The target was a bacterial DUF4313 domain-containing protein, and its site was a patch of β-strands with aromatic and small nonpolar residues beside acidic ones.

Target sequence: MKTFSIPFYKDMEFAFTTDTYAINGNTCIGIWCKEGDYIEPFANLTVNLDLPLIKNTAFIDVNNLDKRLISYLEKNGFIKCLKVTRRSGYVTYPLYRLELNKIKEYKF

Starting binder, an 83-residue minibinder: MLELDPDDREGNLRDLHAFVDRYIPDPGVRAKAAAIIERHGGDLTFSFYVAMRRALKANGVPPEIRQQLARALRAMVERARSR

A model of the two together, with the target as the first chain:
């Protein structure tokens, strides 16, 4: 079990799951949290658009994530902004590189 | 124990509604949970589990009950790794 803490989420530990979206095989990253003895899904990191991607990239679900969380993950080497965006409906989604080897180390 | 099958969407709907009816005493919270279940149509996505956790926590459902959903998601992820 390898986890990380985020200063603005007190008394919580975090880890990831890595999977693929069934419809197009794009990489799917889920964020899990532990509060006390309870491990639960916390948030989607990724969103799946109708655009096949290479395995180590993903659009980030910016509308459903705390911006401080995204910044923390980038600062700590989990993800890196590629300065590319894609519009889908009412939202413009940023493309990020995923440091998959590091992400996969963190699991409950 | 809630066990869900990603290949049995109708069974998942039945089992999720049964879970809500059995473990959530407040009728208003049951209705909110049922709406999320119906919106996702029995598709067992990470987004579904996140939405359920957020709604149940916000409405005071204790973590012991929420853990049944979390365990079902983890078991499903582990089964997918072995396929």
């Amino acid at each position: 079990m390898k986890t990380f803490s985020i200063p603005f989420y007190k008394d919580m530990e975090f880890a990831f799951t890595t999977d693929t979206y069934a419809i197009n095989g794009n990489t799917c990253i889920g964020i899990w949290c532990k509060e006390g003895d309870y491990i639960e899904p916390f948030a989607n990191l990724t969103v799946n658009l109708d655009l096949p991607l290479i395995k180590n990239t993903a659009f980030i679900d910016v509308n459903n994530l705390d911006k401080r969380l995204i910044s923390y993950l980038e600062k700590n080497g989990f993800i890196k902004c590629l300065k590319v965006t894609r519009r889908s409906g009412y939202v413009t989604y940023p493309l990020y590189r995923l440091e998959l080897n590091k992400i996969k180390e963190y699991k409950f | 124990m809630l066990e869900l099958d990603p290949d049995d969407r109708e069974g998942n709907l039945r089992d999720l509604h049964a879970f809500v009816d059995r473990y959530i005493p407040d009728p208003g919270v049951r209705a909110k949970a049922a709406a999320i279940i119906e919106r996702h149509g029995g598709d067992l996505t990470f987004s579904f589990y996140v939405a359920m956790r957020r709604a149940l926590k916000a409405n005071g459902v204790p973590p012991e009950i929420r853990q049944q959903l979390a365990r079902a998601l983890r078991a499903m992820v582990e089964r997918a790794r072995s396929r």

The binder's helices 3 and 4 lay against target W32, Y38 and P41 through N44, with basic side chains reaching target E35 and E40. All structures and binding outcomes here were computed, not measured. Each candidate was made from, and compared with, the best design so far, called the reference.

## Candidate 1

E64->I/R66->N/L73->M altered helix 4, where E64 had hydrogen-bonded to target Y38, R66 had formed a salt bridge with target E40, and L73 had rested on target W32 and P41. The bottom line was poorer predicted binding. The variant could not be placed reliably, perhaps because isoleucine cannot make that hydrogen bond and asparagine carries no charge.

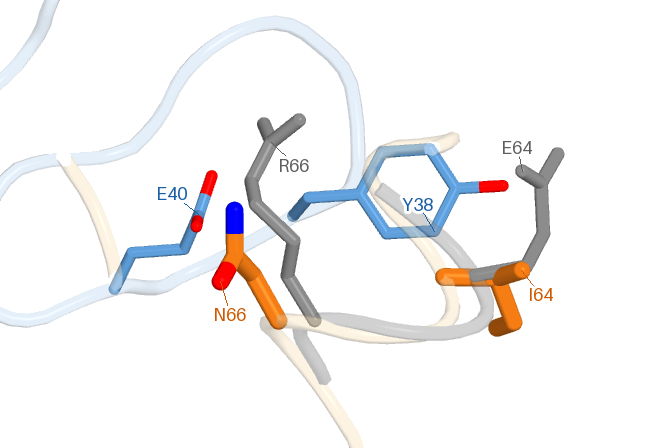
E64->I and R66->N are laid onto the earlier pose, with old side chains gray, new ones orange, and target Y38 and E40 blue. Only one of the repeated predictions is pictured each time, with dashes for its possible hydrogen bonds; the text goes by what most predictions agree on, which may be fewer bonds.

## Candidate 2

In F46->P/Q67->R/L73->I, the outgoing F46 of helix 3 had covered target G30, W32, P41, A43 and N44. Q67 had touched target Y38 and hydrogen-bonded to the target's I39 backbone, while L73 had met target W32 and P41. What these mutations did to predicted binding was weaken it. No dependable pose emerged. Proline removes a broad ring and constrains the backbone, making it a plausible but unproven cause.

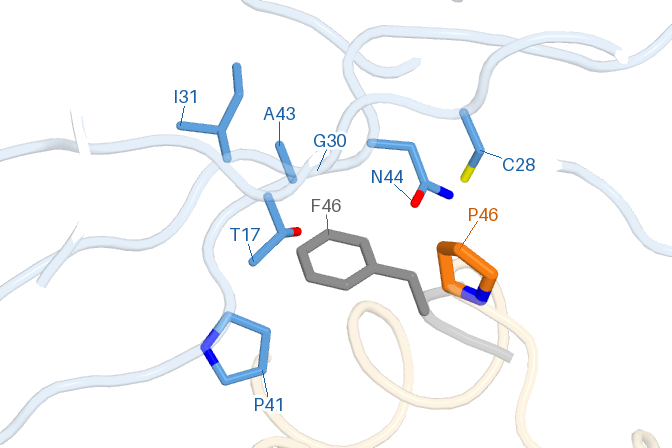
F46->P is laid onto the earlier pose near target G30, P41, A43 and N44.

## Candidate 3

F46->Y added a hydroxyl to the ring lying over target G30, W32 and P41. As a result, predicted affinity was lost. The binding position became uncertain, and the hydroxyl may have lacked room or a polar partner at the ring's tip.

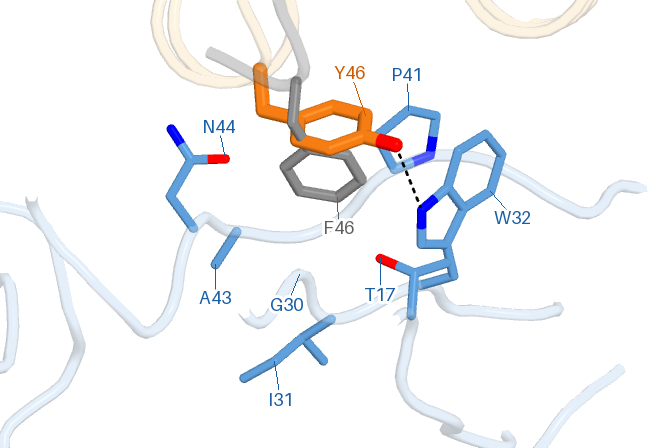
F46->Y is shown with target G30, W32, P41, A43 and N44.

## Candidate 4

F46->A/R53->E removed that same ring and reversed the charge of R53, the helix 3 salt-bridge partner of target E40. This pair weakened modelled affinity and left no well-defined complex. Alanine probably left the nonpolar patch uncovered, and glutamate would have faced a like charge, though the effects were not separated.

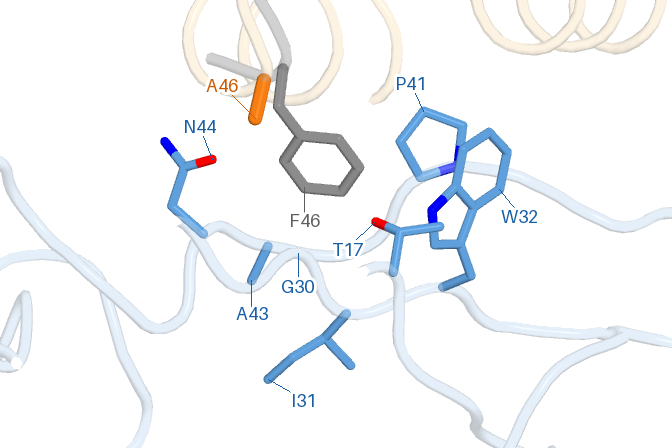
F46->A is superimposed on the earlier pose beside target G30, W32, P41 and A43.

## Candidate 5

R54->M replaced a helix 3 arginine that had hydrogen-bonded to the backbone of target N64. According to the prediction, the variant bound worse than the reference. Its placement was unreliable. Methionine offers neither a side-chain donor nor a positive charge, and either might have mattered near this acidic site.

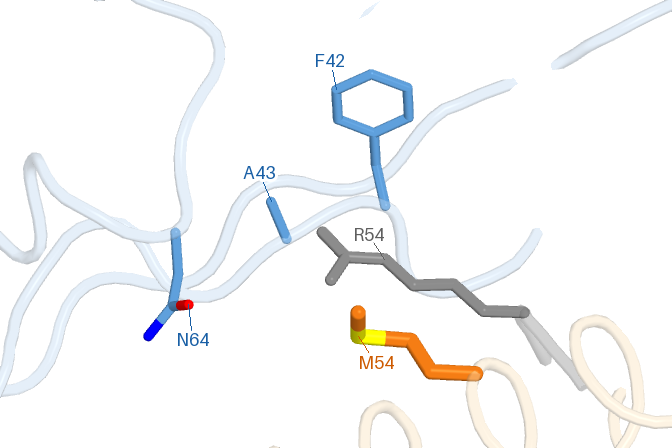
R54->M appears with target F42, A43 and N64.

## Candidate 6

E64->D/Q67->I/L73->R changed the hydrogen-bond partners of target Y38 and I39, along with the leucine against target W32 and P41. The net prediction was poorer binding, without a settled pose. Aspartate may have been too short to reach, isoleucine has no polar group, and arginine brought charge to a nonpolar contact.

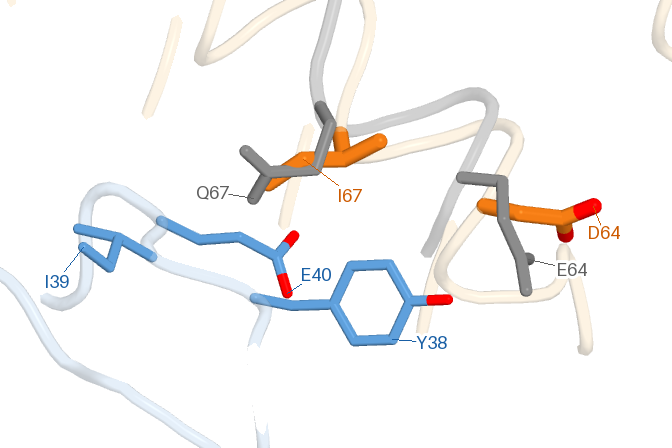
Q67->I and E64->D are shown beside target Y38, I39 and E40.

## Candidate 7

F46->P/Q67->R replaced the ring over target G30 and W32 and the glutamine bonded to the backbone of target I39. The effect on computed binding was to weaken it. Again the binder had no clear placement, so these mutations were harmful even without the L73->I of candidate 2.

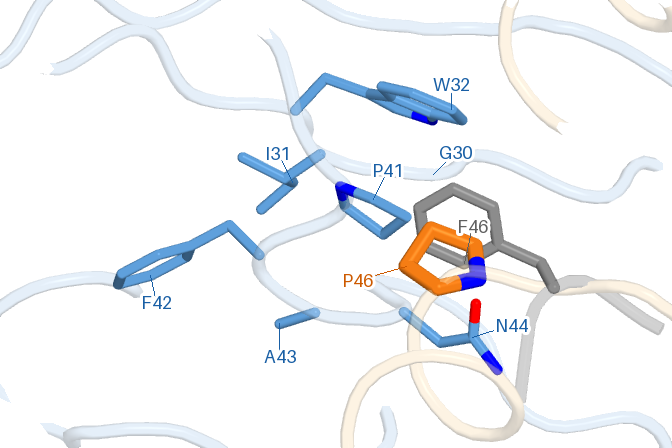
F46->P is drawn among target G30, W32, P41, F42 and A43.

## Candidate 8

Before R54->Y/P63->R/L73->I, R54 had bonded to the backbone of target N64, P63 had leaned on target Y38, and L73 had met target W32 and P41. With these mutations, predicted affinity was lost. No trustworthy structure was available to explain why, although proline often suits the start of a helix and β-branched isoleucine favors helices less than leucine does.

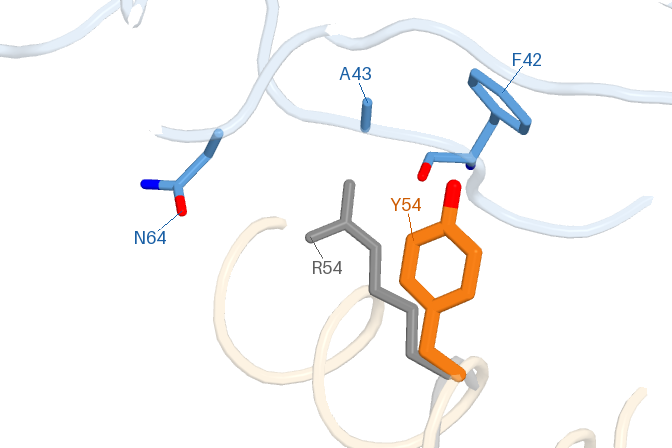
R54->Y is laid onto the earlier pose near target F42, A43 and N64.

## Candidate 9

Y49->I/V50->I/L73->N changed binder residues surrounding target P41, with V50 also touching target F42 and A43. The combination weakened expected affinity, and the docking was unresolved. Reshaping this nonpolar cluster and adding a polar amide may have spoiled its fit around the proline.

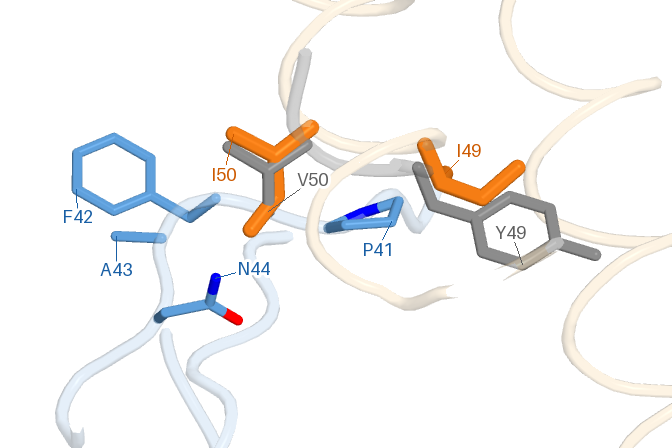
V50->I and Y49->I appear with target P41, F42, A43 and N44.

## Candidate 10

F46->M put a flexible nonpolar chain in place of the ring on target G30, W32 and P41. According to the prediction, this variant bound worse than the reference. It had no reliable pose, suggesting that hydrophobicity alone could not replace a flat, rigid surface here.

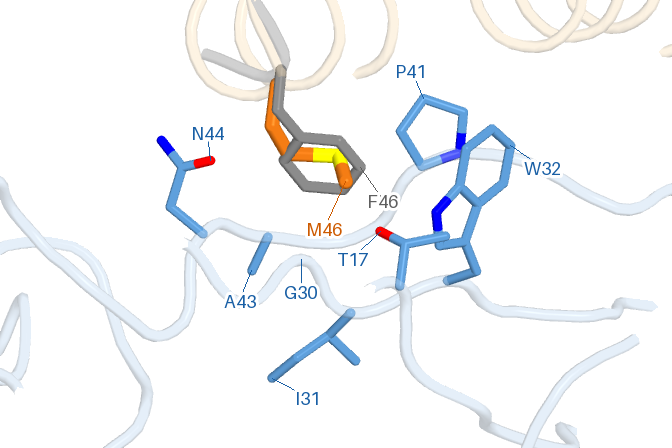
F46->M is superimposed on the earlier pose with target G30, W32, P41 and A43.

## Candidate 11

M76->Q changed a helix 4 residue that had no persistent contact with the target. The bottom line was greatly improved predicted binding, and this became the reference. Q76 made no lasting contact either, so the contacts did not explain the gain. An effect on the binder's own fold or surface was possible.

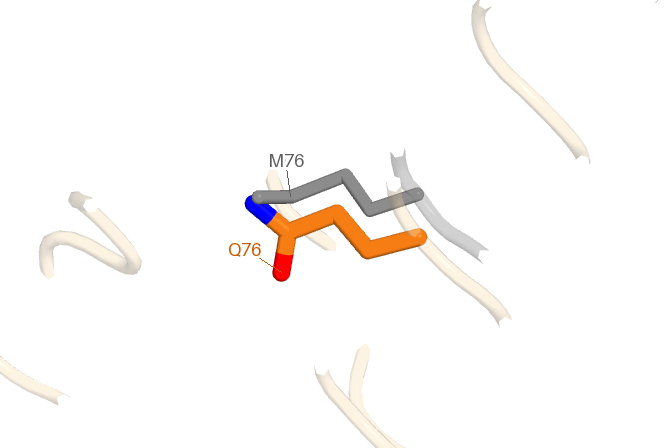
M76->Q is shown with no target residue close enough to draw.

## Candidate 12

Y49->F/R74->Q altered a tyrosine that only grazed target P41 in the new reference, and a helix 4 arginine lying against target W32. What the pair did to predicted binding was strengthen it, and both mutations were carried forward. F49 settled onto target P41 and Q74 kept contact with target W32, although binder Q67 lost its bond to the target's I39 backbone. Closer nonpolar packing may have helped, but neither mutation was tested alone.

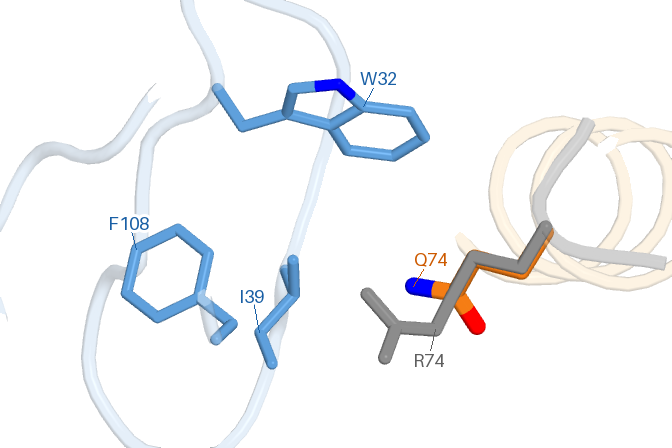
R74->Q is drawn with target W32, I39 and F108.

## Candidate 13

F46->W/A72->V/Q74->R enlarged the ring over target G30, W32 and P41, changed an alanine with no stable target contact, and restored arginine beside target W32. As a result, predicted affinity was gained, and this became the reference.

W46 kept the old ring's contacts and also reached target C28, R74 lay on target W32, and V72 stayed out of the interface. Binder V77 now met target D19, the A80 backbone hydrogen-bonded to target T20, and R81 touched target A22. Meanwhile, binder S47, V50 and R54 lost their respective contacts with target N44, P41 and N64. The broader indole and newly engaged C-terminal end plausibly outweighed those losses, though no single mutation could be credited.

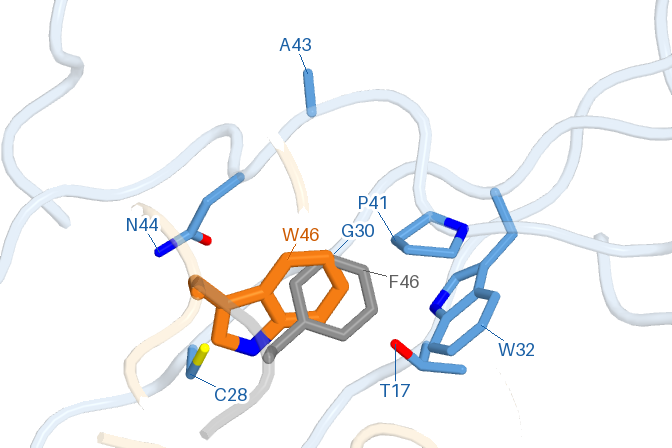
F46->W is shown among target C28, G30, W32, P41, A43 and N44.

## Candidate 14

A80->E changed the loop residue whose backbone had bonded to target T20. This mutation weakened modelled affinity. E80 held no consistent target contact, binder V77 left target T17, and W46 shifted from target C28 toward T17 and I31. Repulsion from nearby target D19 may have loosened the loop.

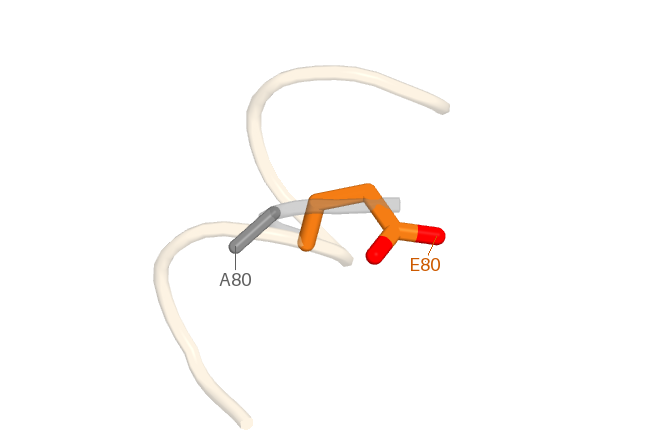
A80->E is shown with the old binder laid onto the new pose and no target residue near enough to draw.

## Candidate 15

R66->Q/Q67->L/A80->I replaced the salt-bridge partner of target E40, a glutamine against target Y38, and the alanine bonded to target T20. According to the prediction, the variant bound far worse than the reference. No convincing pose remained. The lost charge and a branched side chain in the loop were both plausible contributors.

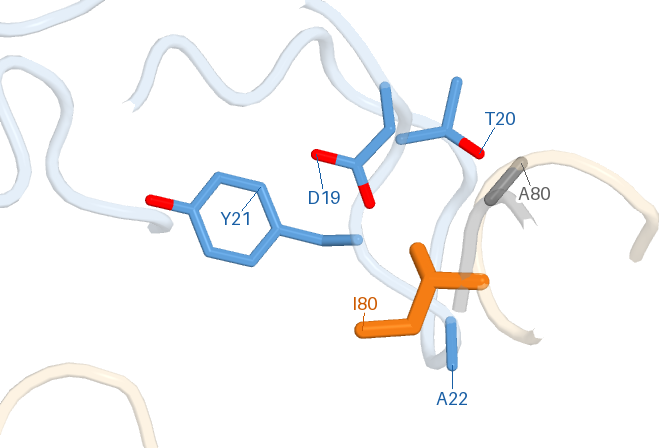
A80->I is laid onto the earlier pose beside target D19, T20, Y21 and A22.

## Candidate 16

L73->M exchanged the leucine on target W32 and P41 for a longer, unbranched chain. The net result was poorer predicted binding. M73 kept those contacts, but binder W46 slipped off target C28 and V77 off target T17. Leucine's particular shape may have supported the neighboring packing better.

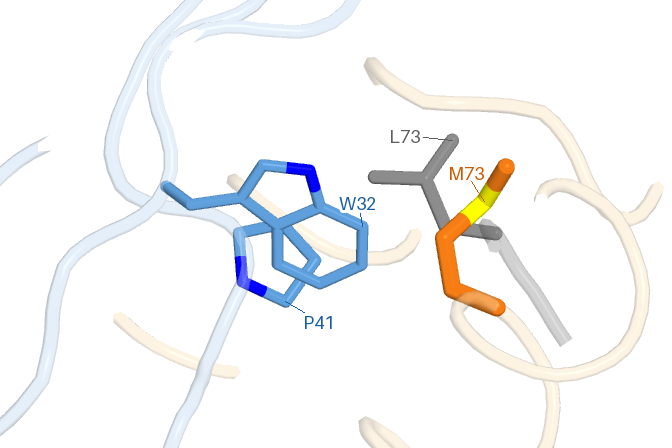
L73->M appears against target W32 and P41.

## Candidate 17

R74->Y placed an aromatic ring where arginine had lain along target W32. The effect on computed binding was to weaken it greatly. Y74 touched target W32 and P41, but the pose shifted. Binder F49 and R53 gained contacts with target P41, while W46 lost target C28, G30 and W32. The rigid tyrosine probably displaced the binder's tryptophan, which flexible arginine or glutamine would be less likely to do.

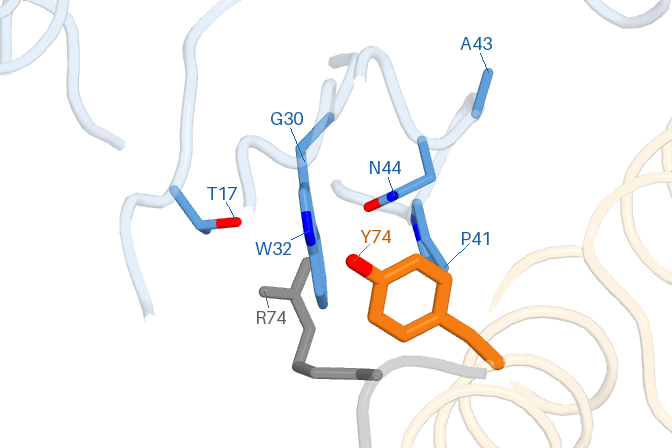
R74->Y is shown near target G30, W32 and P41, with the old binder laid onto the new pose.

## Candidate 18

Before P63->V/A70->F/A80->M, P63 had touched target Y38, A70 had only brushed target W32 and I39 through P41, and the A80 backbone had bonded to target T20. As a result of these mutations, predicted affinity was lost. V63 stayed on target Y38, F70 pressed against target E40 and P41, and M80 traded the backbone bond for contact with target D19. Binder W46 left target C28, and R53 lost a salt bridge to target E35. The added bulk seemed to disturb more than it contributed.

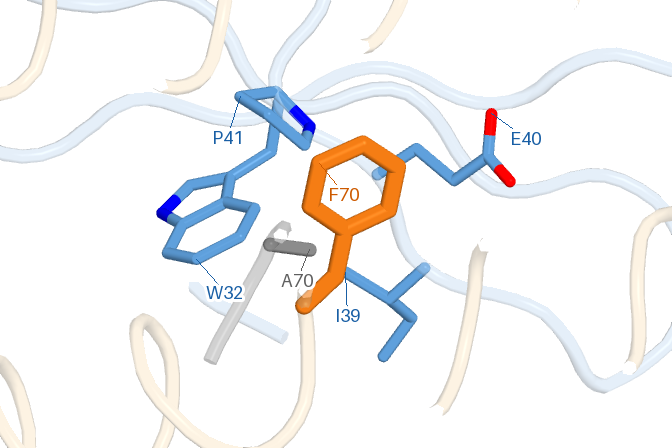
A70->F is drawn with target W32, I39, E40 and P41.

## What the predictions favored

Candidate 13 was the best design, with far better predicted binding than the start and a confidently modelled interface. It carried F46->W/Y49->F/A72->V/M76->Q, position 74 having returned to arginine.

Final binder: MLELDPDDREGNLRDLHAFVDRYIPDPGVRAKAAAIIERHGGDLTWSFFVAMRRALKANGVPPEIRQQLARVLRAQVERARSR

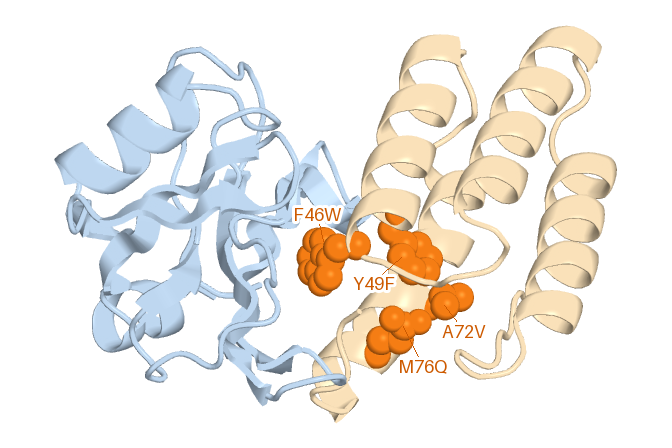
The final complex is shown with the target pale blue, the binder pale orange, and side chains that differ from the start as orange spheres.

The predictions favored a broad aromatic ring without a hydroxyl at binder position 46, covering target C28, G30, W32 and P41. Around it, the best design had valine at 50 on target F42 and A43, with leucine at 73 and flexible arginine at 74 on target W32. Basic residues at 53, 57 and 66 paired with target E35 and E40, while binder P63, E64 and Q67 surrounded target Y38. Binder V77, a small A80, R81 and a hydrogen-bonding S82 extended the interface along target T17 through A22. Glutamine was strongly preferred to methionine at 76, despite making no lasting target contact.

The predictions disfavored tyrosine or methionine at binder position 46, methionine at 54 or 73, tyrosine at 74 and glutamate at 80. Combinations that removed salt bridges or added bulk at 70 and 80 also fared worse, and new contacts did not compensate when binder W46 moved out of place.